The target is a DUF1722 domain-containing protein from Fictibacillus.

Target sequence: MVPRKKAEKQWAQQKYEVMAKSYRYYSSIRDRFREAKEEEDYAAILEELKELEQLPYTKKGFNNMAQHLWGYFKRGATQEEKDEFFERLENCSSLPDEFDKGEPAAEHLLSYIKKTLLASHPQPYLSQSSILK

Starting minibinder sequence: MTLYEELIEAYKKSDSLSTNELREIFKSIMEKHGYEVEKFAQTPVEDMDKSEARIAILMLILSLQ

Predicted complex (target, then binder):
Amino acid sequence: MVPRKKAEKQWAQQKYEVMAKSYRYYSSIRDRFREAKEEEDYAAILEELKELEQLPYTKKGFNNMAQHLWGYFKRGATQEEKDEFFERLENCSSLPDEFDKGEPAAEHLLSYIKKTLLASHPQPYLSQSSILK
Amino acid sequence: MTLYEELIEAYKKSDSLSTNELREIFKSIMEKHGYEVEKFAQTPVEDMDKSEARIAILMLILSLQ
Repeated sequence: MVPRKKAEKQWAQQKYEVMAKSYRYYSSIRDRFREAKEEEDYAAILEELKELEQLPYTKKGFNNMAQHLWGYFKRGATQEEKDEFFERLENCSSLPDEFDKGEPAAEHLLSYIKKTLLASHPQPYLSQSSILK
Repeated sequence: MTLYEELIEAYKKSDSLSTNELREIFKSIMEKHGYEVEKFAQTPVEDMDKSEARIAILMLILSLQ
């Protein structure tokens, strides 16, 4: 697979994972795709994505990412679903400033999105996102 | 053509299209198959640059495999 196609596929799957680490990293890669012209540019994006895999989530980045995911559901969600989502998001205020997968508050919110919101409100755009796998 | 086939075709020809042409083709494909555009991405399609539209199309292609 040529670097451009590989980079685009990996970004399509990982963009919300990267956002959960920091919105700054998300914005940087988005801007690199806008400016990319040659296969070397896309190969460099792939190397950055590999380096970002080593970083923890941040509480601020995860909160921003969770609110972006909520945007897919807010028009169709019931009041109960909204209350359940924001209760779990509020519980994430107790997260460390940096954390890895496995923190209960983060897992509870992600599980709610995956198992309840997506089941009731299919969102094809999110189905392959690594943060929800 | 299926949704999948139309999205693949749009993705493949996207480099030969302007940003506005790609936006309009993406909206047309999604509307033809019964999807509202705002439900596919946080950024409204009319605000996407070309690379964002390509990635949104690819995310949908991956969802249909």

The structures and binding outcomes described here are all computed predictions, with no laboratory measurement behind them.

Round 1 changes binder glutamine 42 to lysine and arginine 54 to lysine. Predicted binding is greatly reduced. In the parent, the best design so far, loop residue Gln42 hydrogen-bonds to the backbone of target His68 and rests against Gly71 and Tyr72, while Arg54 in binder helix 3 forms a salt bridge with target Glu8. The variant cannot be placed reliably, and neither substitution can be blamed alone.

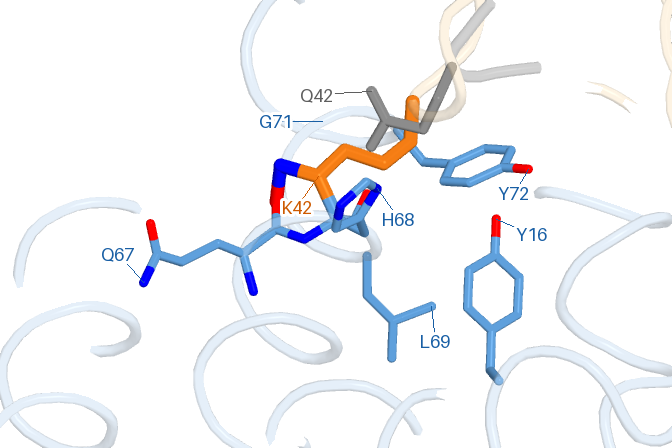
Glutamine 42 to lysine near target His68, Gly71 and Tyr72, with the old side chain in gray, the new one in orange and target residues in blue. Only one of the repeated predictions is pictured each time, with dashes for its possible hydrogen bonds; a bond that most other predictions lack is treated as absent in the text.

Round 2 takes binder phenylalanine 40 to methionine and leucine 62 to arginine. The pair is predicted to be damaging. The parent's loop residue Phe40 only grazes target Tyr72 and Tyr125, whereas Leu62 in helix 3 lies against target Lys9 and Gln128. An arginine beside that lysine could be repelled, but the variant has no dependable binding geometry in which to check this.

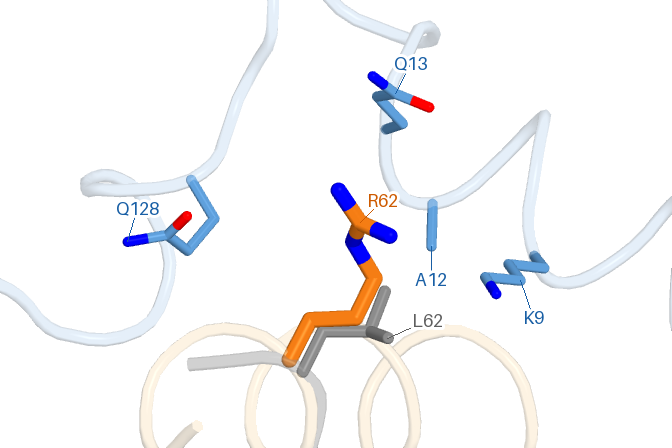
Leucine 62 to arginine, with target Lys9, Ala12, Gln13 and Gln128.

In round 3, binder aspartate 49 goes to tryptophan and serine 51 to leucine. The modelled interaction gets weaker. The parent's loop residue Asp49 forms a salt bridge with target Arg34, and Ser51 in helix 3 touches target Phe33. Lost charge pairing or added bulk could be responsible, although the new contacts are uncertain.

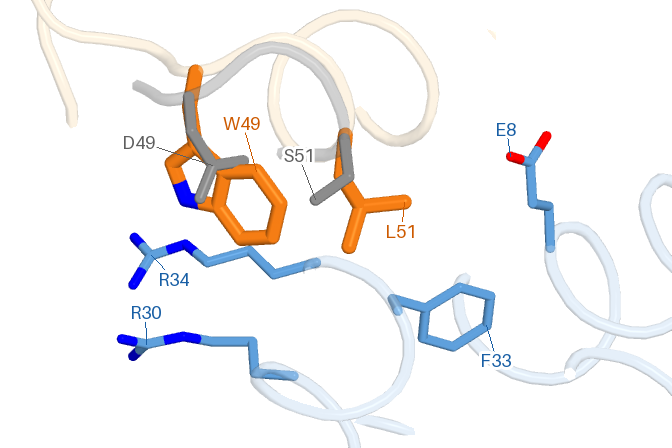
Aspartate 49 to tryptophan and serine 51 to leucine, with target Arg30, Phe33 and Arg34.

Round 4 tests lysine 39 to phenylalanine in the binder loop. The substitution is predicted to be neutral and is not kept. Lys39 only brushes target Tyr72 and Gln123, while the new ring settles against target Pro124. Binder Ile55 gains target Phe33, but Leu58 and Met59 lose target Ala12 and Lys15, respectively, so gains and losses may cancel.

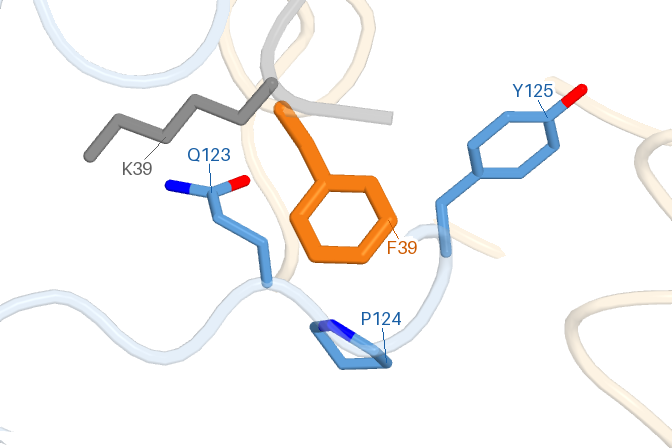
Lysine 39 to phenylalanine, with target Gln123, Pro124 and Tyr125.

Round 5 changes isoleucine 55 to arginine and serine 63 to tyrosine, both in binder helix 3. Together they are predicted to be strongly deleterious. The parent's Ile55 nestles among target Glu8, Trp11 and Ala12, and its Ser63 meets target Pro124. No reliable complex emerges for the variant. A long, charged side chain may fit poorly against tryptophan and alanine, though the tyrosine could also contribute.

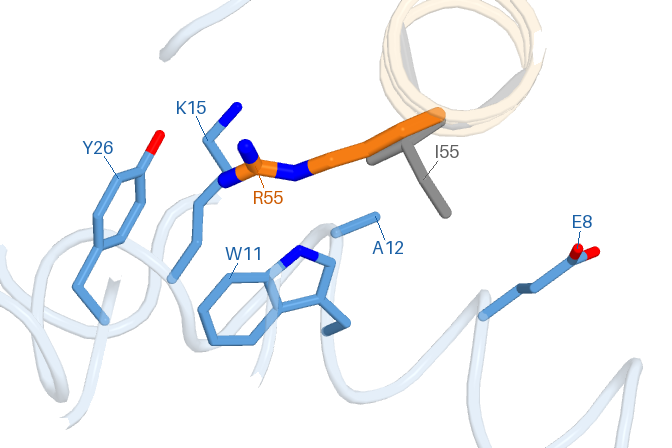
Isoleucine 55 to arginine, overlaid on the parent's pose near target Glu8, Trp11 and Ala12.

Round 6 takes binder lysine 39 to aspartate and leucine 62 to aspartate. Predicted binding is sharply reduced, and the binder's placement becomes uncertain. Lys39 has little contact to lose, which casts suspicion on the loss of leucine packing against target Lys9 and Gln128. Variants with either charge at position 62 have now fared poorly, though each carries a second substitution.

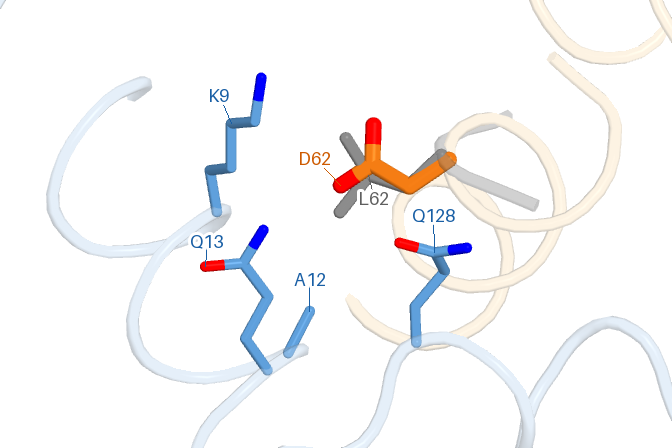
Leucine 62 to aspartate, with target Lys9, Ala12, Gln13 and Gln128.

In round 7, glutamate 52 goes to asparagine in binder helix 3. This is predicted to be damaging. Glu52 forms a salt bridge with target Arg34, which a shorter, uncharged amide cannot reproduce. That loss is the likely cause, even though the asparagine's own contacts cannot be established.

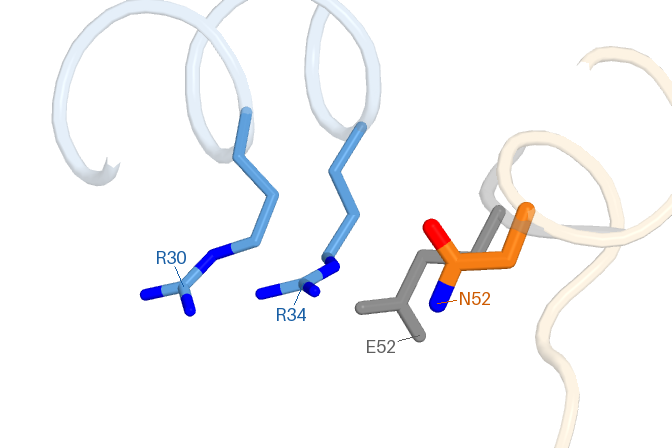
Glutamate 52 to asparagine, with target Arg30 and Arg34.

Round 8 tries binder lysine 39 to leucine. Predicted binding is essentially unchanged, and the parent stays. Like the lysine, Leu39 only skims target Tyr72. Binder Ala41 trades target Tyr125 for Gly71 and Tyr72, and the helix 3 contacts shift as in round 4. A hydrophobic side chain at position 39 seems to add little by itself.

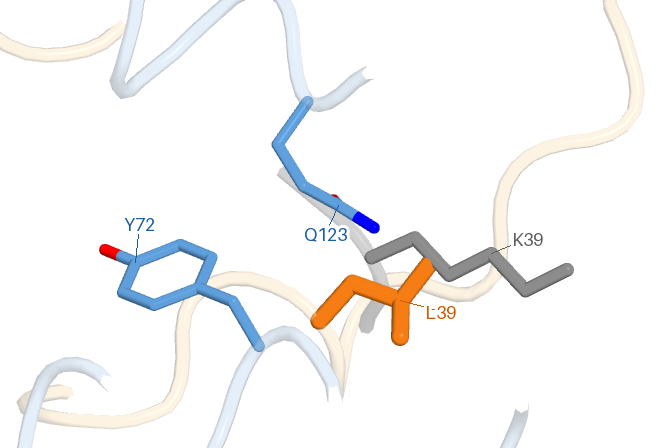
Lysine 39 to leucine, with target Tyr72 and Gln123.

Round 9 changes binder isoleucine 55 to methionine. The modelled interaction gets weaker, with no trustworthy bound arrangement. Methionine is still hydrophobic, but it is longer, unbranched and more flexible. The surface formed by target Glu8, Trp11 and Ala12 therefore appears to select for shape as well as nonpolar character.

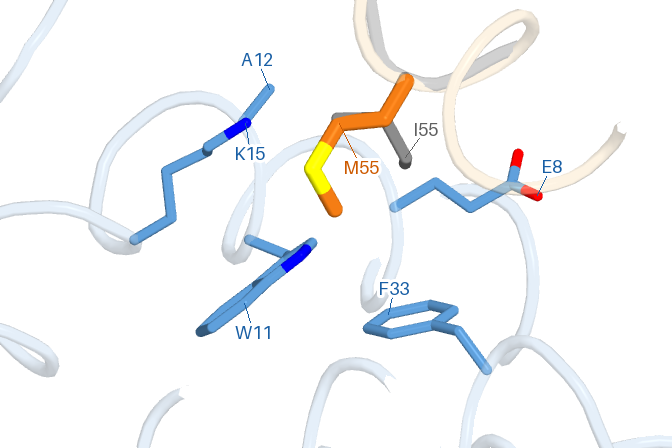
Isoleucine 55 to methionine, overlaid on the parent's pose near target Glu8, Trp11, Ala12 and Phe33.

Round 10 combines binder glutamine 42 to histidine with isoleucine 55 to phenylalanine. The combination is predicted to be severely damaging. Rings now replace the amide that bonds to target His68 and the branched side chain beside target Trp11, and where they would settle is unclear. Their effects cannot be separated, but the result fits a preference for isoleucine at position 55.

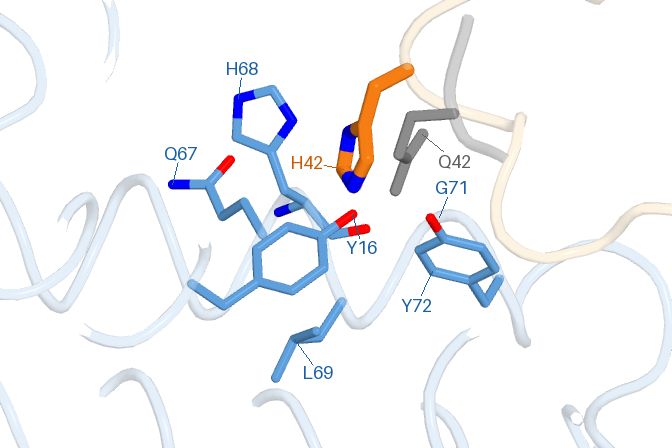
Glutamine 42 to histidine, overlaid on the parent's pose near target His68, Gly71 and Tyr72.

In round 11, binder alanine 41 goes to valine and methionine 59 to glutamate. The pair is predicted to be tolerated, without a clear gain, and is not carried forward. Val41 keeps the loop's contact with target Tyr125. In helix 3, Glu59 lies against target Ala12 and Tyr125 as methionine does, and turns the contact with target Lys15 into a salt bridge. The cost of stripping water from the carboxylate may offset that pairing.

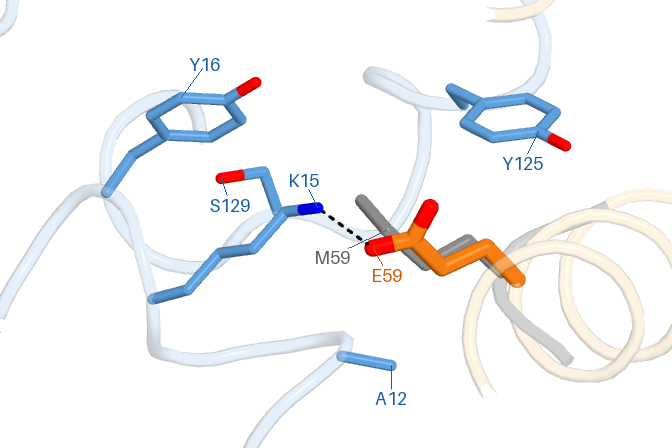
Methionine 59 to glutamate, with target Ala12, Lys15 and Tyr125.

Round 12 tests binder leucine 62 to arginine alone. The modelled interaction gets much weaker. The variant has no well-defined docking, but a plausible reading is that arginine disrupts packing against target Lys9 and Gln128 while bringing positive charge near the lysine. This substitution thus does harm without the methionine that accompanies it in round 2.

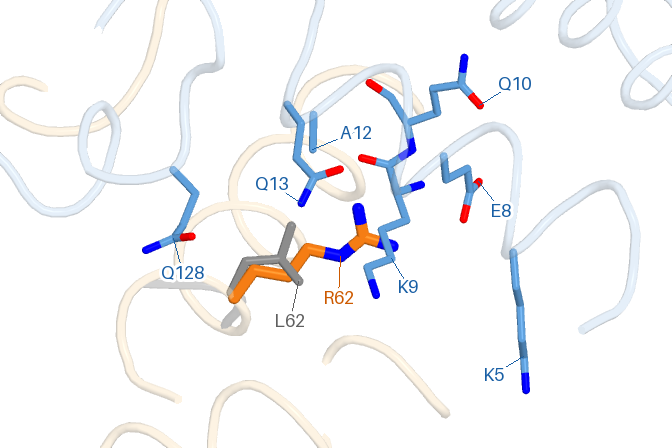
Leucine 62 to arginine, overlaid on the parent's pose near target Lys9, Ala12, Gln13 and Gln128.

Round 13 changes lysine 39 to phenylalanine and phenylalanine 40 to glutamate in the binder loop. Predicted binding is greatly improved, and this variant becomes the parent. Two marginal positions now engage: Phe39 rests on target Tyr72, and Glu40 forms a salt bridge with target Lys74. Meanwhile, binder Ala41 and Ala56 lose target Tyr125, and Gln42 loses its hydrogen bond to target His68. Since Phe39 alone is neutral in round 4, the glutamate appears decisive, either by itself or by helping to position the ring.

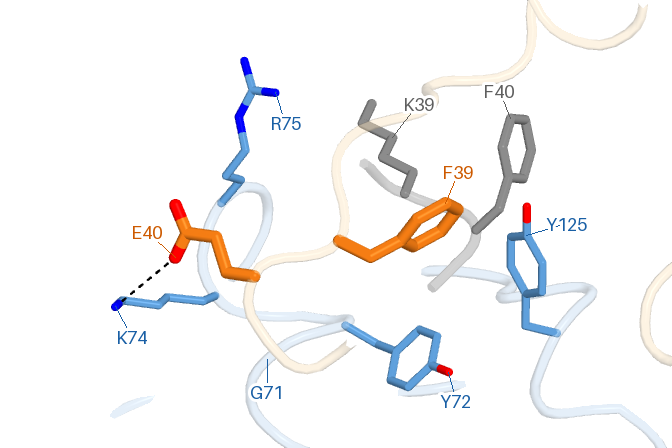
Lysine 39 to phenylalanine and phenylalanine 40 to glutamate, with the old binder overlaid on the new pose near target Tyr72, Lys74 and Tyr125.

Round 14 takes binder tyrosine 35 to isoleucine and glutamate 40 to tyrosine. These loop substitutions are predicted to be highly deleterious and are dropped. Tyr35 leans on target Pro124, whereas Ile35 finds no lasting partner. Tyr40 makes a backbone hydrogen bond to target Tyr72 and touches Tyr125, but gives up the salt bridge with target Lys74. Either loss may matter, and the return of binder Gln42's bond to target His68 does not compensate.

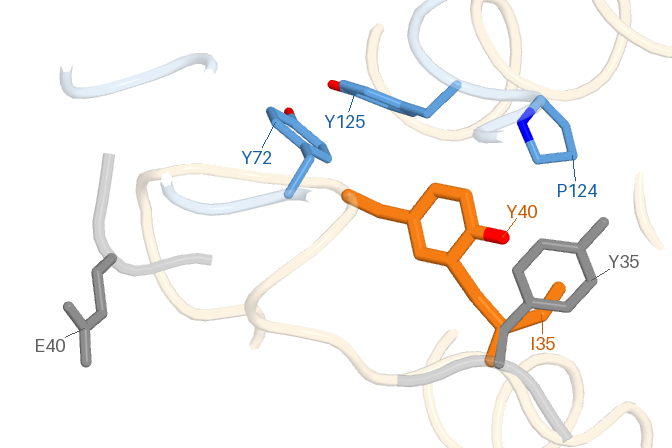
Tyrosine 35 to isoleucine and glutamate 40 to tyrosine, with the old binder overlaid on the new pose near target Tyr72, Pro124 and Tyr125.

In round 15, glutamate 38 goes to aspartate in the binder loop. The substitution is predicted to be beneficial and joins the parent. The side chain keeps its charge and shortens by one methylene group. Both versions make only glancing contact with target Arg75, so the contacts do not explain the gain.

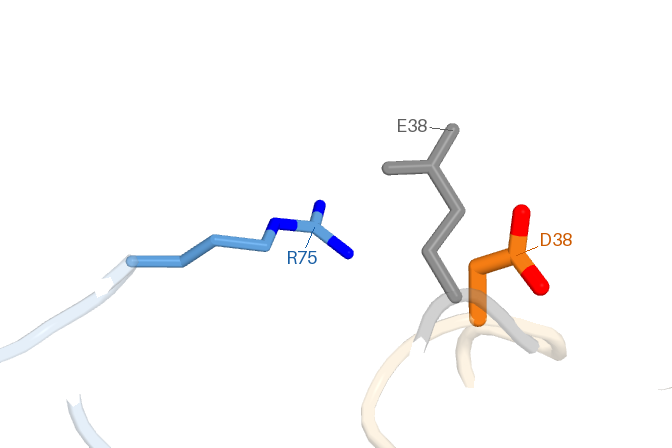
Glutamate 38 to aspartate, with target Arg75.

Round 16 changes binder lysine 12 to glutamate and leucine 58 to valine. The pair is predicted to be advantageous and is kept. In helix 1, Lys12 has no stable partner on the target, whereas Glu12 forms a salt bridge with target Lys5. In helix 3, the smaller Val58 retains target Lys9 and Ala12 but releases Glu8, against which binder Arg54 now packs. Binder Tyr11 also gains target Lys5, and Leu62 gains target Gln13. The benefit could come from the charge reversal, the repacking or both.

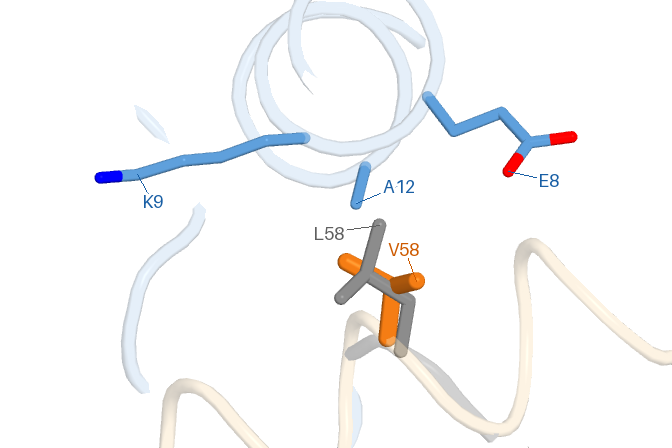
Leucine 58 to valine, with target Glu8, Lys9 and Ala12.

The best design overall comes from round 16 and carries Glu12, Asp38, Phe39, Glu40 and Val58. Its predicted binding is greatly improved over the start, and its interface is modelled with confidence.

Final sequence: MTLYEELIEAYEKSDSLSTNELREIFKSIMEKHGYEVDFEAQTPVEDMDKSEARIAIVMLILSLQ

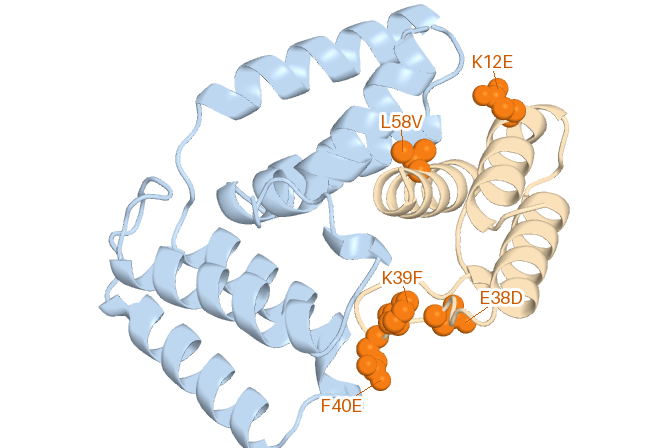
The whole final complex, with the target in pale blue, the binder in pale orange and side chains that differ from the start as orange spheres.

The predictions favor a binder whose helix 3 presents a closely fitted, mostly nonpolar face. Isoleucine is preferred at position 55, against target Glu8, Trp11 and Ala12, and leucine at 62, against target Lys9, Gln13 and Gln128. Binder Val58, Met59, Leu60 and Ser63 extend this face across target Ala12, Pro124 and Tyr125. Position 59 also accepts glutamate, at least alongside Val41.

Around that face, the models favor acidic side chains opposite the target's basic ones: binder Glu12 with target Lys5, Asp15 with target Arg4, and Asp49 and Glu52 with target Arg34. Binder Tyr11 and Arg54 hold target Glu8. In the loop, the preferred combination is Asp38, Phe39 and Glu40, with the ring against target Tyr72 and Tyr125. The loop's exact charge pairing is less certain, because the final model shows binder Glu36 bridging to target Arg75 and no longer shows a steady bridge from Glu40 to target Lys74.

The predictions most directly disfavor arginine at binder position 62, methionine at 55 and asparagine at 52. On the weaker evidence of paired substitutions, they also argue against arginine or phenylalanine at 55, aspartate at 62, bulky residues at 49 and 51, lysine or histidine at 42, and replacing Tyr35 and Glu40 together.